Mutations in an antibody Fv designed against BH1502 from Halalkalibacterium halodurans

The binder covered a surface of the BH1502 protein formed mainly by β-strands, where valine and methionine lay among polar and positively charged side chains. All structures and binding effects described here came from computation, not from measurement.

Target sequence: MEKLLRRSVQEQLILAAIYQSCSGEFTQRKLLVKSFNDTHVVAYCFLRKQTRMFKRDHFLSVQPDHSNVSRPAW

Starting Fv: VH: EVQLVESGGGLVKPGGSLKLSCAASGFTLGSYSMSWVRQTPEKRLEWVAMIWAGTGEKYYPDSVKGRFTISRDNAKNTLYLQMSSLRSEDTAMYYCARSRFGIALDYWGQGTLVTVSS VL: DIQMTQSPASQSASLGESVTITCLASQTIDDGVAWYQQKPGKSPQLLIYAADKLADGVPSRFSGSGSGTKFSFKISSLQAEDFVSYYCQQLFEEPFTFGGGTKLEIK

Modelled complex:
Amino acid sequence: MEKLLRRSVQEQLILAAIYQSCSGEFTQRKLLVKSFNDTHVVAYCFLRKQTRMFKRDHFLSVQPDHSNVSRPAW
Amino acid sequence: EVQLVESGGGLVKPGGSLKLSCAASGFTLGSYSMSWVRQTPEKRLEWVAMIWAGTGEKYYPDSVKGRFTISRDNAKNTLYLQMSSLRSEDTAMYYCARSRFGIALDYWGQGTLVTVSS
Amino acid sequence: DIQMTQSPASQSASLGESVTITCLASQTIDDGVAWYQQKPGKSPQLLIYAADKLADGVPSRFSGSGSGTKFSFKISSLQAEDFVSYYCQQLFEEPFTFGGGTKLEIK
């Protein structure tokens, strides 16, 4: 996971992730990572169309996403 | 030693423009997410611009979007805030700040005062 | 935008007492809260991040707690230098908004 997070920041690689919310619900997220540390990931979330914080240990799986999602204009 | 020093504040009339600078030392500015935060005369803190490390992606709240532009010059290790179409409600102390833990702001400059008045 | 409702706006207390300041988020923000101290004429300084983690060099009399929507910041055994202003900030979702502030005054 750490290598993919680093690639997302450095290469603008879009990630497909399974994320568990604090309520216990699982969702699929498409993410463009902006920063991360040992405990948190801050990423643009294509589902929410906003940058938000995620708990790093709540990611069940992370892999490269190759779908044709529209990048935000920035 | 990490230091951030803002400059370029002053008195400006409504509709005017001003460019703020933030000289960074003790770290490589382009390796960190950087923000501008303002404090109004009523002491409210408002986050007004951010530039993310690496790609240089930018974000602005609706209150300043289209009027303010954050930028950086990595060769000069300097952050900028270009302000245009200034309004009286933009009167504030403007701080530049560095992120350490995601977006938590662990180093702040001492600020530069912007006064927008007729 | 996420609103952070900080209370109280002002608080009086005596040396050696403990005080608690609260921030209420308009939606769940997990542990995405920071707390800042601001002395008169100075810029804010980070005290707490991720709701309960002390920033480097911050005295242990400062603490934070909470998750979801309700967050608390506590100062134990108040010292003279603690009678200044405090702000919360949500770090969960852009724009990263601040609470309205709390001024702590000596009785």

Binder residues are marked HC (heavy chain) or LC (light chain) and numbered sequentially along each chain; unmarked residues belong to the target. Each candidate was made from, and compared with, the best design so far, called the template.

The first candidate carried LC E93D in CDR-L3, where the glutamate had formed a salt bridge with Arg48 and rested against Gln50 and Arg52. The predicted outcome was a steep decline in binding. The Fv could not be placed reliably on the target, so its new contacts were unknown. Aspartate keeps the charge but is one methylene shorter, which suggested that reach mattered here.

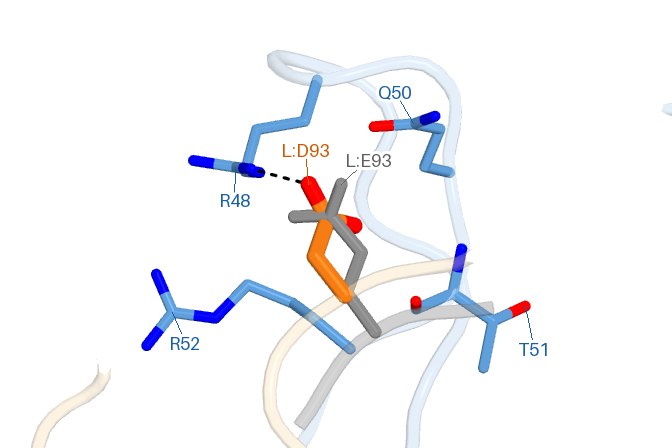
LC E93D near Arg48, Gln50 and Arg52, with the old side chain in gray, the new one in orange and target residues in blue. In every panel, a dashed line is a polar contact in that particular model; the text goes by what most predictions agree on, which may be fewer bonds.

The next candidate combined HC E57S with LC I29L/D30G. HC Glu57, in CDR-H2, had paired with Lys34 and touched Trp74; in CDR-L1, LC Ile29 had grazed Met53 and LC Asp30 had lain against Cys22. With these mutations, engagement was expected to be impaired. HC Ser57 offered Lys34 only a hydrogen bond, LC Leu29 remained marginal, and LC Gly30 made no stable contact. Losing the charge pair may have contributed, although the mutations were not separated.

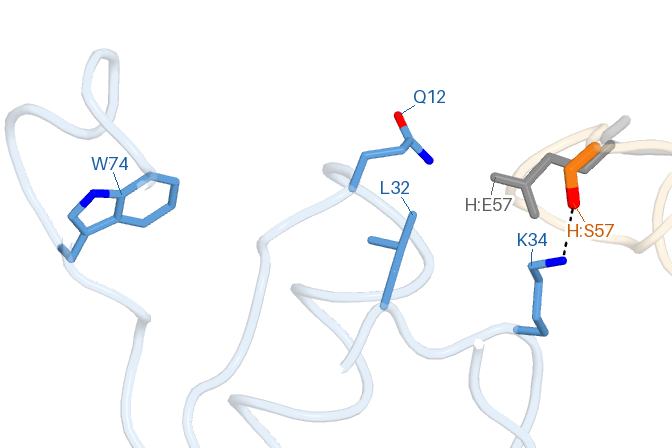
HC E57S with target residues Gln12, Leu32, Lys34 and Trp74.

HC E57D altered that same partner of Lys34 and Trp74 on its own. Following this mutation, predicted binding was enhanced, and the candidate became the template. The aspartate gave up Trp74 but kept the salt bridge and packed against Lys34. Elsewhere, HC Thr55 gained contact with Val9, HC Phe101 with Asn37, and LC Asp30 with Lys55. The shorter acid may have let the Fv settle closer without sacrificing the charge pair.

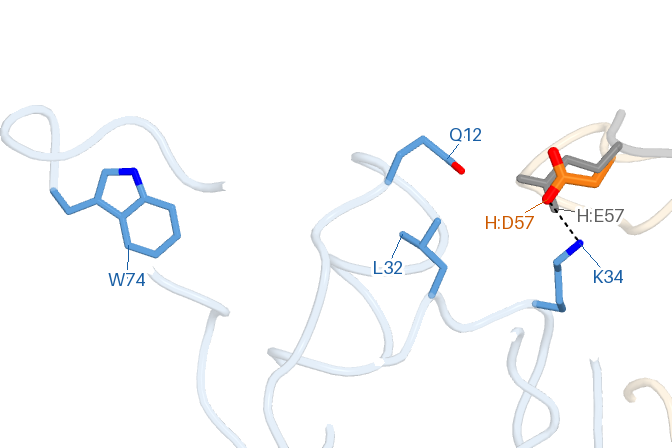
HC E57D beside Lys34 and Trp74 of the target.

HC F101Y was then joined with LC D30E/A50L. HC Phe101, in CDR-H3, had touched Asn37, LC Asp30 had met Cys22 and Lys55, and LC Ala50, in CDR-L2, had lacked a consistent partner. Relative to the template, modelled affinity was lowered. HC Tyr101 scarcely reached Asn37, yet LC Glu30 added a salt bridge with Arg52, and LC Leu50 lay against His40 and Met53. These mostly favorable-looking contacts did not explain the decline.

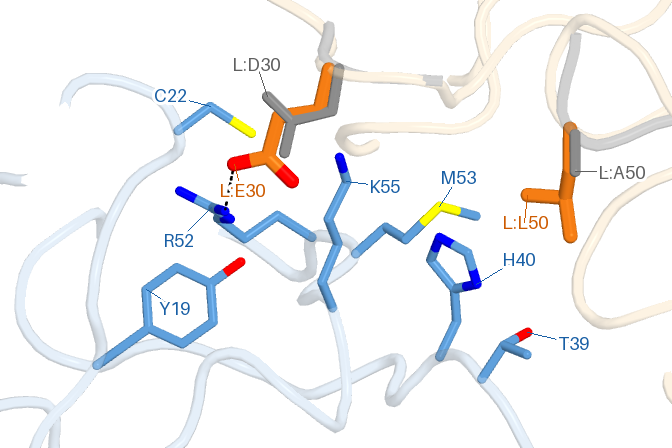
LC D30E/A50L among target residues Cys22, His40, Arg52, Met53 and Lys55.

LC E93Q removed the charge from the glutamate that bridged to Arg48 and lay along Gln50 and Arg52. The computed outcome for binding was essentially no change, and the template was retained. Glutamine lost the salt bridge but kept the packing and hydrogen-bonded to Gln50. Together with the aspartate result, this implied that length counted for more than charge at this position.

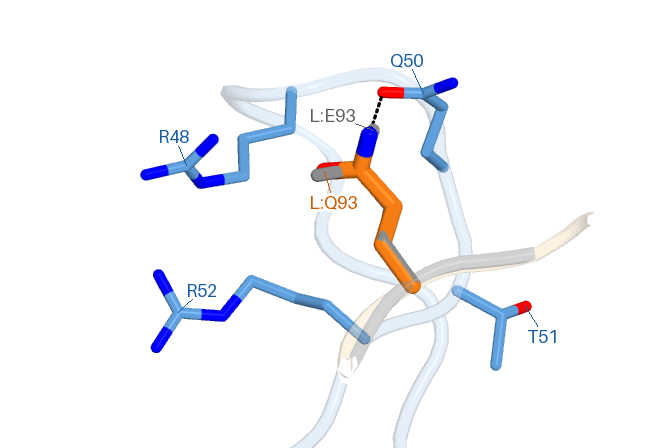
LC E93Q with target residues Arg48, Gln50, Thr51 and Arg52.

Another candidate carried HC W52I and LC Q27W/A50T. HC Trp52, in CDR-H2, had covered Lys34, Ser35 and Val42, whereas LC Gln27, in CDR-L1, had only brushed Arg48 and LC Ala50 had made no lasting contact. With this set, engagement was predicted to be severely impaired. HC Ile52 reached only Lys34, LC Trp27 found no stable partner, and LC Thr50 touched His40. Loss of the broad indole surface was a plausible cause, though it was not tested alone.

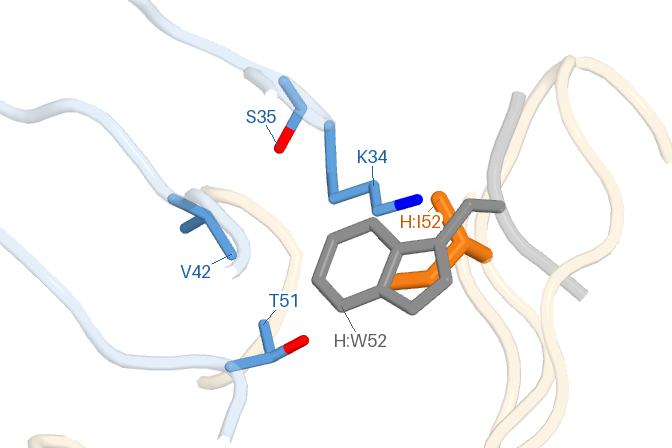
HC W52I shown with Lys34, Ser35, Val42 and Thr51 of the target.

HC T55N/G102I was combined with LC E93Q. HC Thr55, in CDR-H2, had touched the helical residue Val9; HC Gly102, in CDR-H3, had skimmed Ser35; and LC Glu93 had engaged Arg48, Gln50 and Arg52. Following these mutations, modelled binding was enhanced, and all three entered the template. HC Asn55 met Gln12, HC Ile102 spread across Phe36, Asn37, His40 and Val42, and neighboring HC Ile103 gained contact with Val42. LC Gln93 still lay along Gln50 and Arg52. Because LC E93Q alone had been neutral, the gain probably involved the HC mutations, perhaps through burial of nonpolar surface, but neither was isolated.

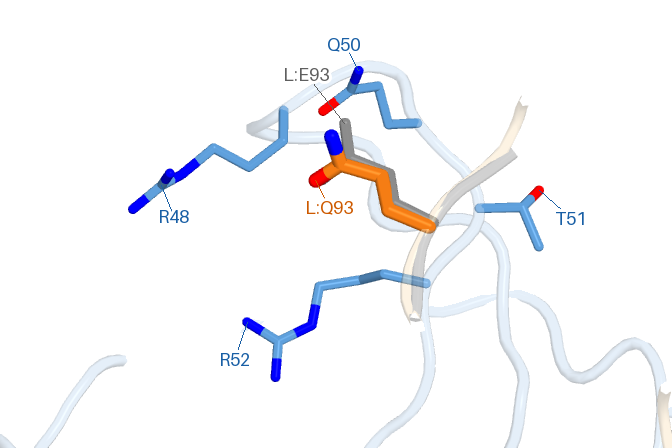
LC E93Q alongside Arg48, Gln50 and Arg52 of the target.

LC L91K replaced a CDR-L3 leucine that made only glancing contact with Met53. Compared with the new template, predicted affinity was greatly lowered. The lysine was equally peripheral, but HC Ile102 lost Asn37 and HC Ile103 shifted from Val42 to Met53. A charge near the junction of the two variable domains may have disturbed CDR-H3.

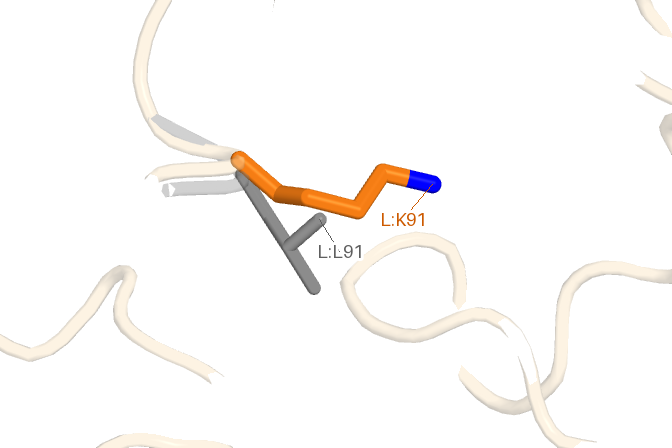
LC L91K, with no target residue near enough to be drawn.

HC G54L was paired with LC Q93D/E94Y. HC Gly54, in CDR-H2, had grazed Val9, and LC Gln93 had rested on Gln50 and Arg52. LC Glu94, in CDR-L3, had held Thr51 through packing and hydrogen bonding, including a link between their backbones. The computed outcome was a large decline in binding. No dependable arrangement of the complex emerged. Aspartate at LC position 93 had already been damaging alone, although the other mutations could also have contributed.

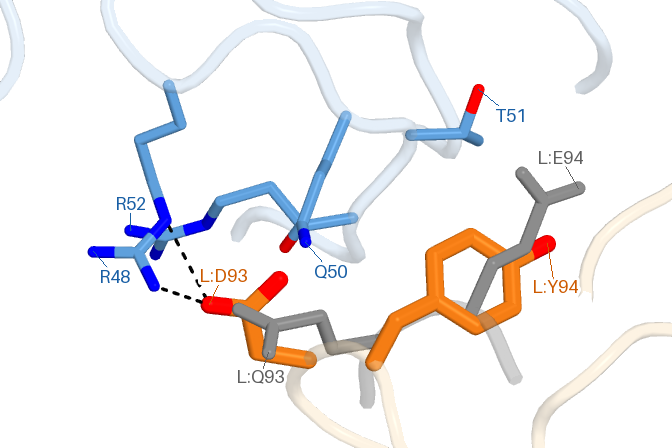
LC Q93D/E94Y with target residues Arg48, Gln50, Thr51 and Arg52.

LC D30F placed an aromatic ring where aspartate had touched Cys22 and Lys55. With this mutation, engagement was expected to be impaired. Phenylalanine kept both partners and added Met53, so the contacts alone did not account for the result. A small acid may have suited the exposed, positively charged surroundings better.

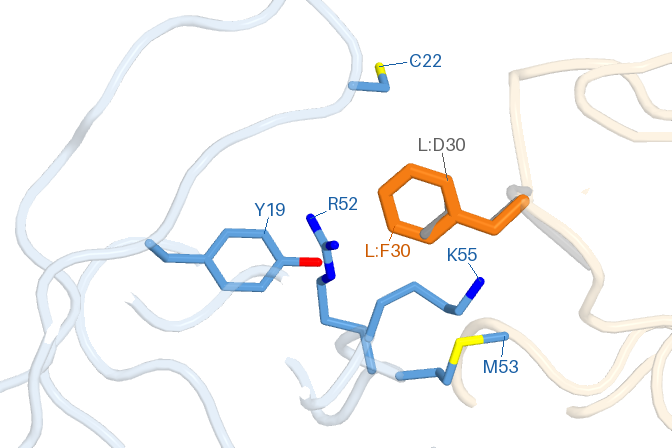
LC D30F near Cys22, Met53 and Lys55 of the target.

LC E94V changed only the glutamate that was hydrogen-bonded to Thr51. Following this mutation, predicted binding was sharply reduced. The position of the Fv became too uncertain to assign contacts. Valine has no polar side-chain group, and its branching may also have unsettled the loop where it paired with the target strand.

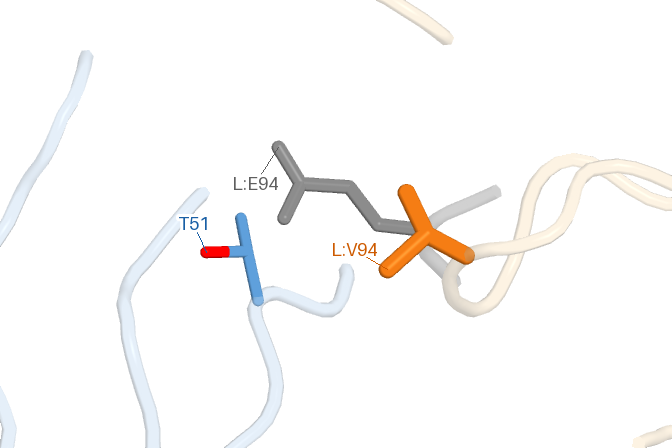
LC E94V and target residue Thr51.

LC G32F added a bulky side chain to CDR-L1, where glycine had scarcely met Met53. Relative to the template, computed affinity was much lower. The ring contacted His40, Met53 and Lys55, but the HC contacts rearranged: HC Trp52 lost Ser35, HC Ile102 lost Asn37, and HC Asn55 moved from Gln12 to Lys34. The ring may have acted as a wedge that shifted the whole Fv.

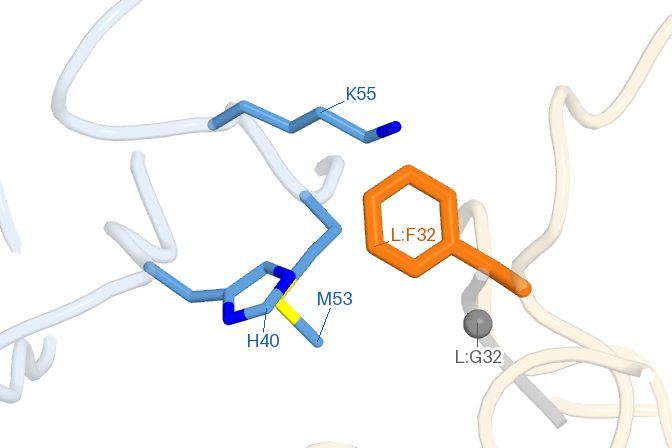
LC G32F with target residues His40, Met53 and Lys55.

LC D31Y replaced the adjacent CDR-L1 aspartate, which had hydrogen-bonded to His40. The modelled outcome for binding was a pronounced decline. Tyrosine leaned against His40 and Met53 without that bond, and HC Ile103 lost Val42. Added bulk apparently could not substitute for a specific polar interaction with the histidine.

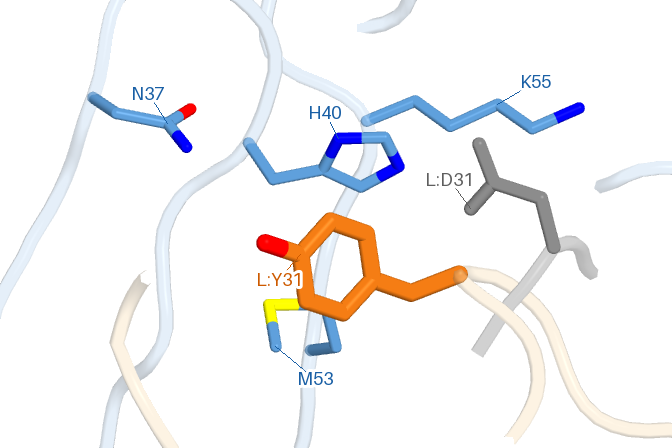
LC D31Y among Asn37, His40, Met53 and Lys55 of the target.

HC I103P was combined with LC F92Y/Q93E. HC Ile103 had touched Val42; LC Phe92, in CDR-L3, had covered Arg52 and Met53 while bonding backbone to backbone with Met53; and LC Gln93 had lain along Gln50 and Arg52. With these mutations, engagement was predicted to be roughly preserved, and the template was unchanged. HC Pro103 met Met53, LC Tyr92 kept the backbone link and hydrogen-bonded to Arg52, and LC Glu93 regained the Arg48 salt bridge. HC Ile102 lost much of its packing while HC Phe101 picked up Ser35, Phe36 and Asn37, so gains and losses may have cancelled.

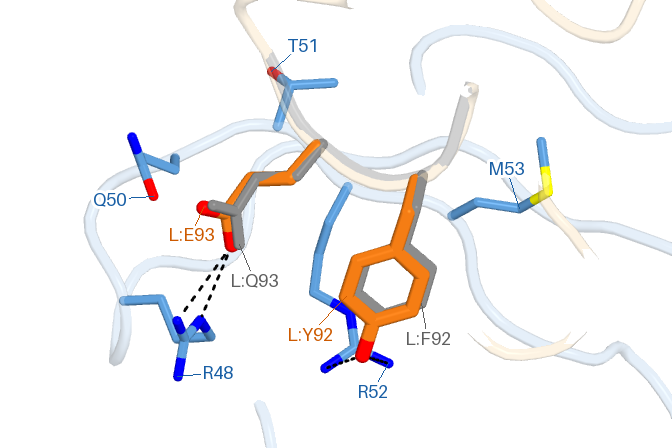
LC F92Y/Q93E with target residues Arg48, Gln50, Arg52 and Met53.

HC G54I enlarged the CDR-H2 glycine that had just reached Val9. Following this mutation, predicted binding was essentially unaltered, and the candidate was not adopted. Isoleucine packed against Val9 and Gln10 while HC Asn55 lost Gln12, which suggested an even exchange at the edge of the interface.

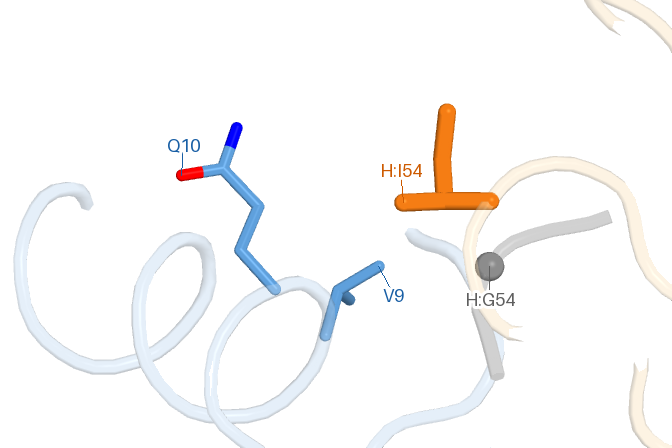
HC G54I beside Val9 and Gln10 of the target.

The best design overall carried HC T55N/E57D/G102I and LC E93Q. It was predicted to bind far better than the starting Fv, and its interface was modelled with confidence.

Final Fv: VH: EVQLVESGGGLVKPGGSLKLSCAASGFTLGSYSMSWVRQTPEKRLEWVAMIWAGNGDKYYPDSVKGRFTISRDNAKNTLYLQMSSLRSEDTAMYYCARSRFIIALDYWGQGTLVTVSS VL: DIQMTQSPASQSASLGESVTITCLASQTIDDGVAWYQQKPGKSPQLLIYAADKLADGVPSRFSGSGSGTKFSFKISSLQAEDFVSYYCQQLFQEPFTFGGGTKLEIK

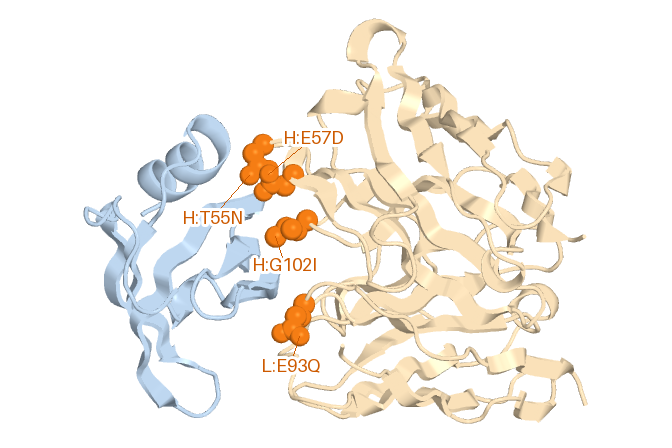
The whole final complex, with the target in pale blue, the binder in pale orange and side chains that differ from the start as orange spheres.

Taken together, the predictions favored a binder whose CDR-L3 backbone paired with the target strand at Thr51 and Met53. This arrangement went with an aromatic residue at LC position 92, the length of glutamine or glutamate at LC position 93, and glutamate at LC position 94. In CDR-L1 they favored small residues: LC Asp30 near Lys55, LC Asp31 bonded to His40, and LC Gly32 leaving room beside Met53. On the other chain they favored HC Asp57 as a short acidic partner for Lys34. The broad ring of HC Trp52, nonpolar HC Ile102 over Phe36 and Val42, and HC Asn55 near Gln12 were supported only by candidates with several mutations.

The predictions argued against shortening LC position 93 to aspartate, placing valine at LC position 94 or lysine at LC position 91, and introducing aromatic rings at LC positions 30 to 32. Extra contacts often came with weaker predicted binding, so preserving the existing fit and polar pairings appeared more valuable than adding bulk.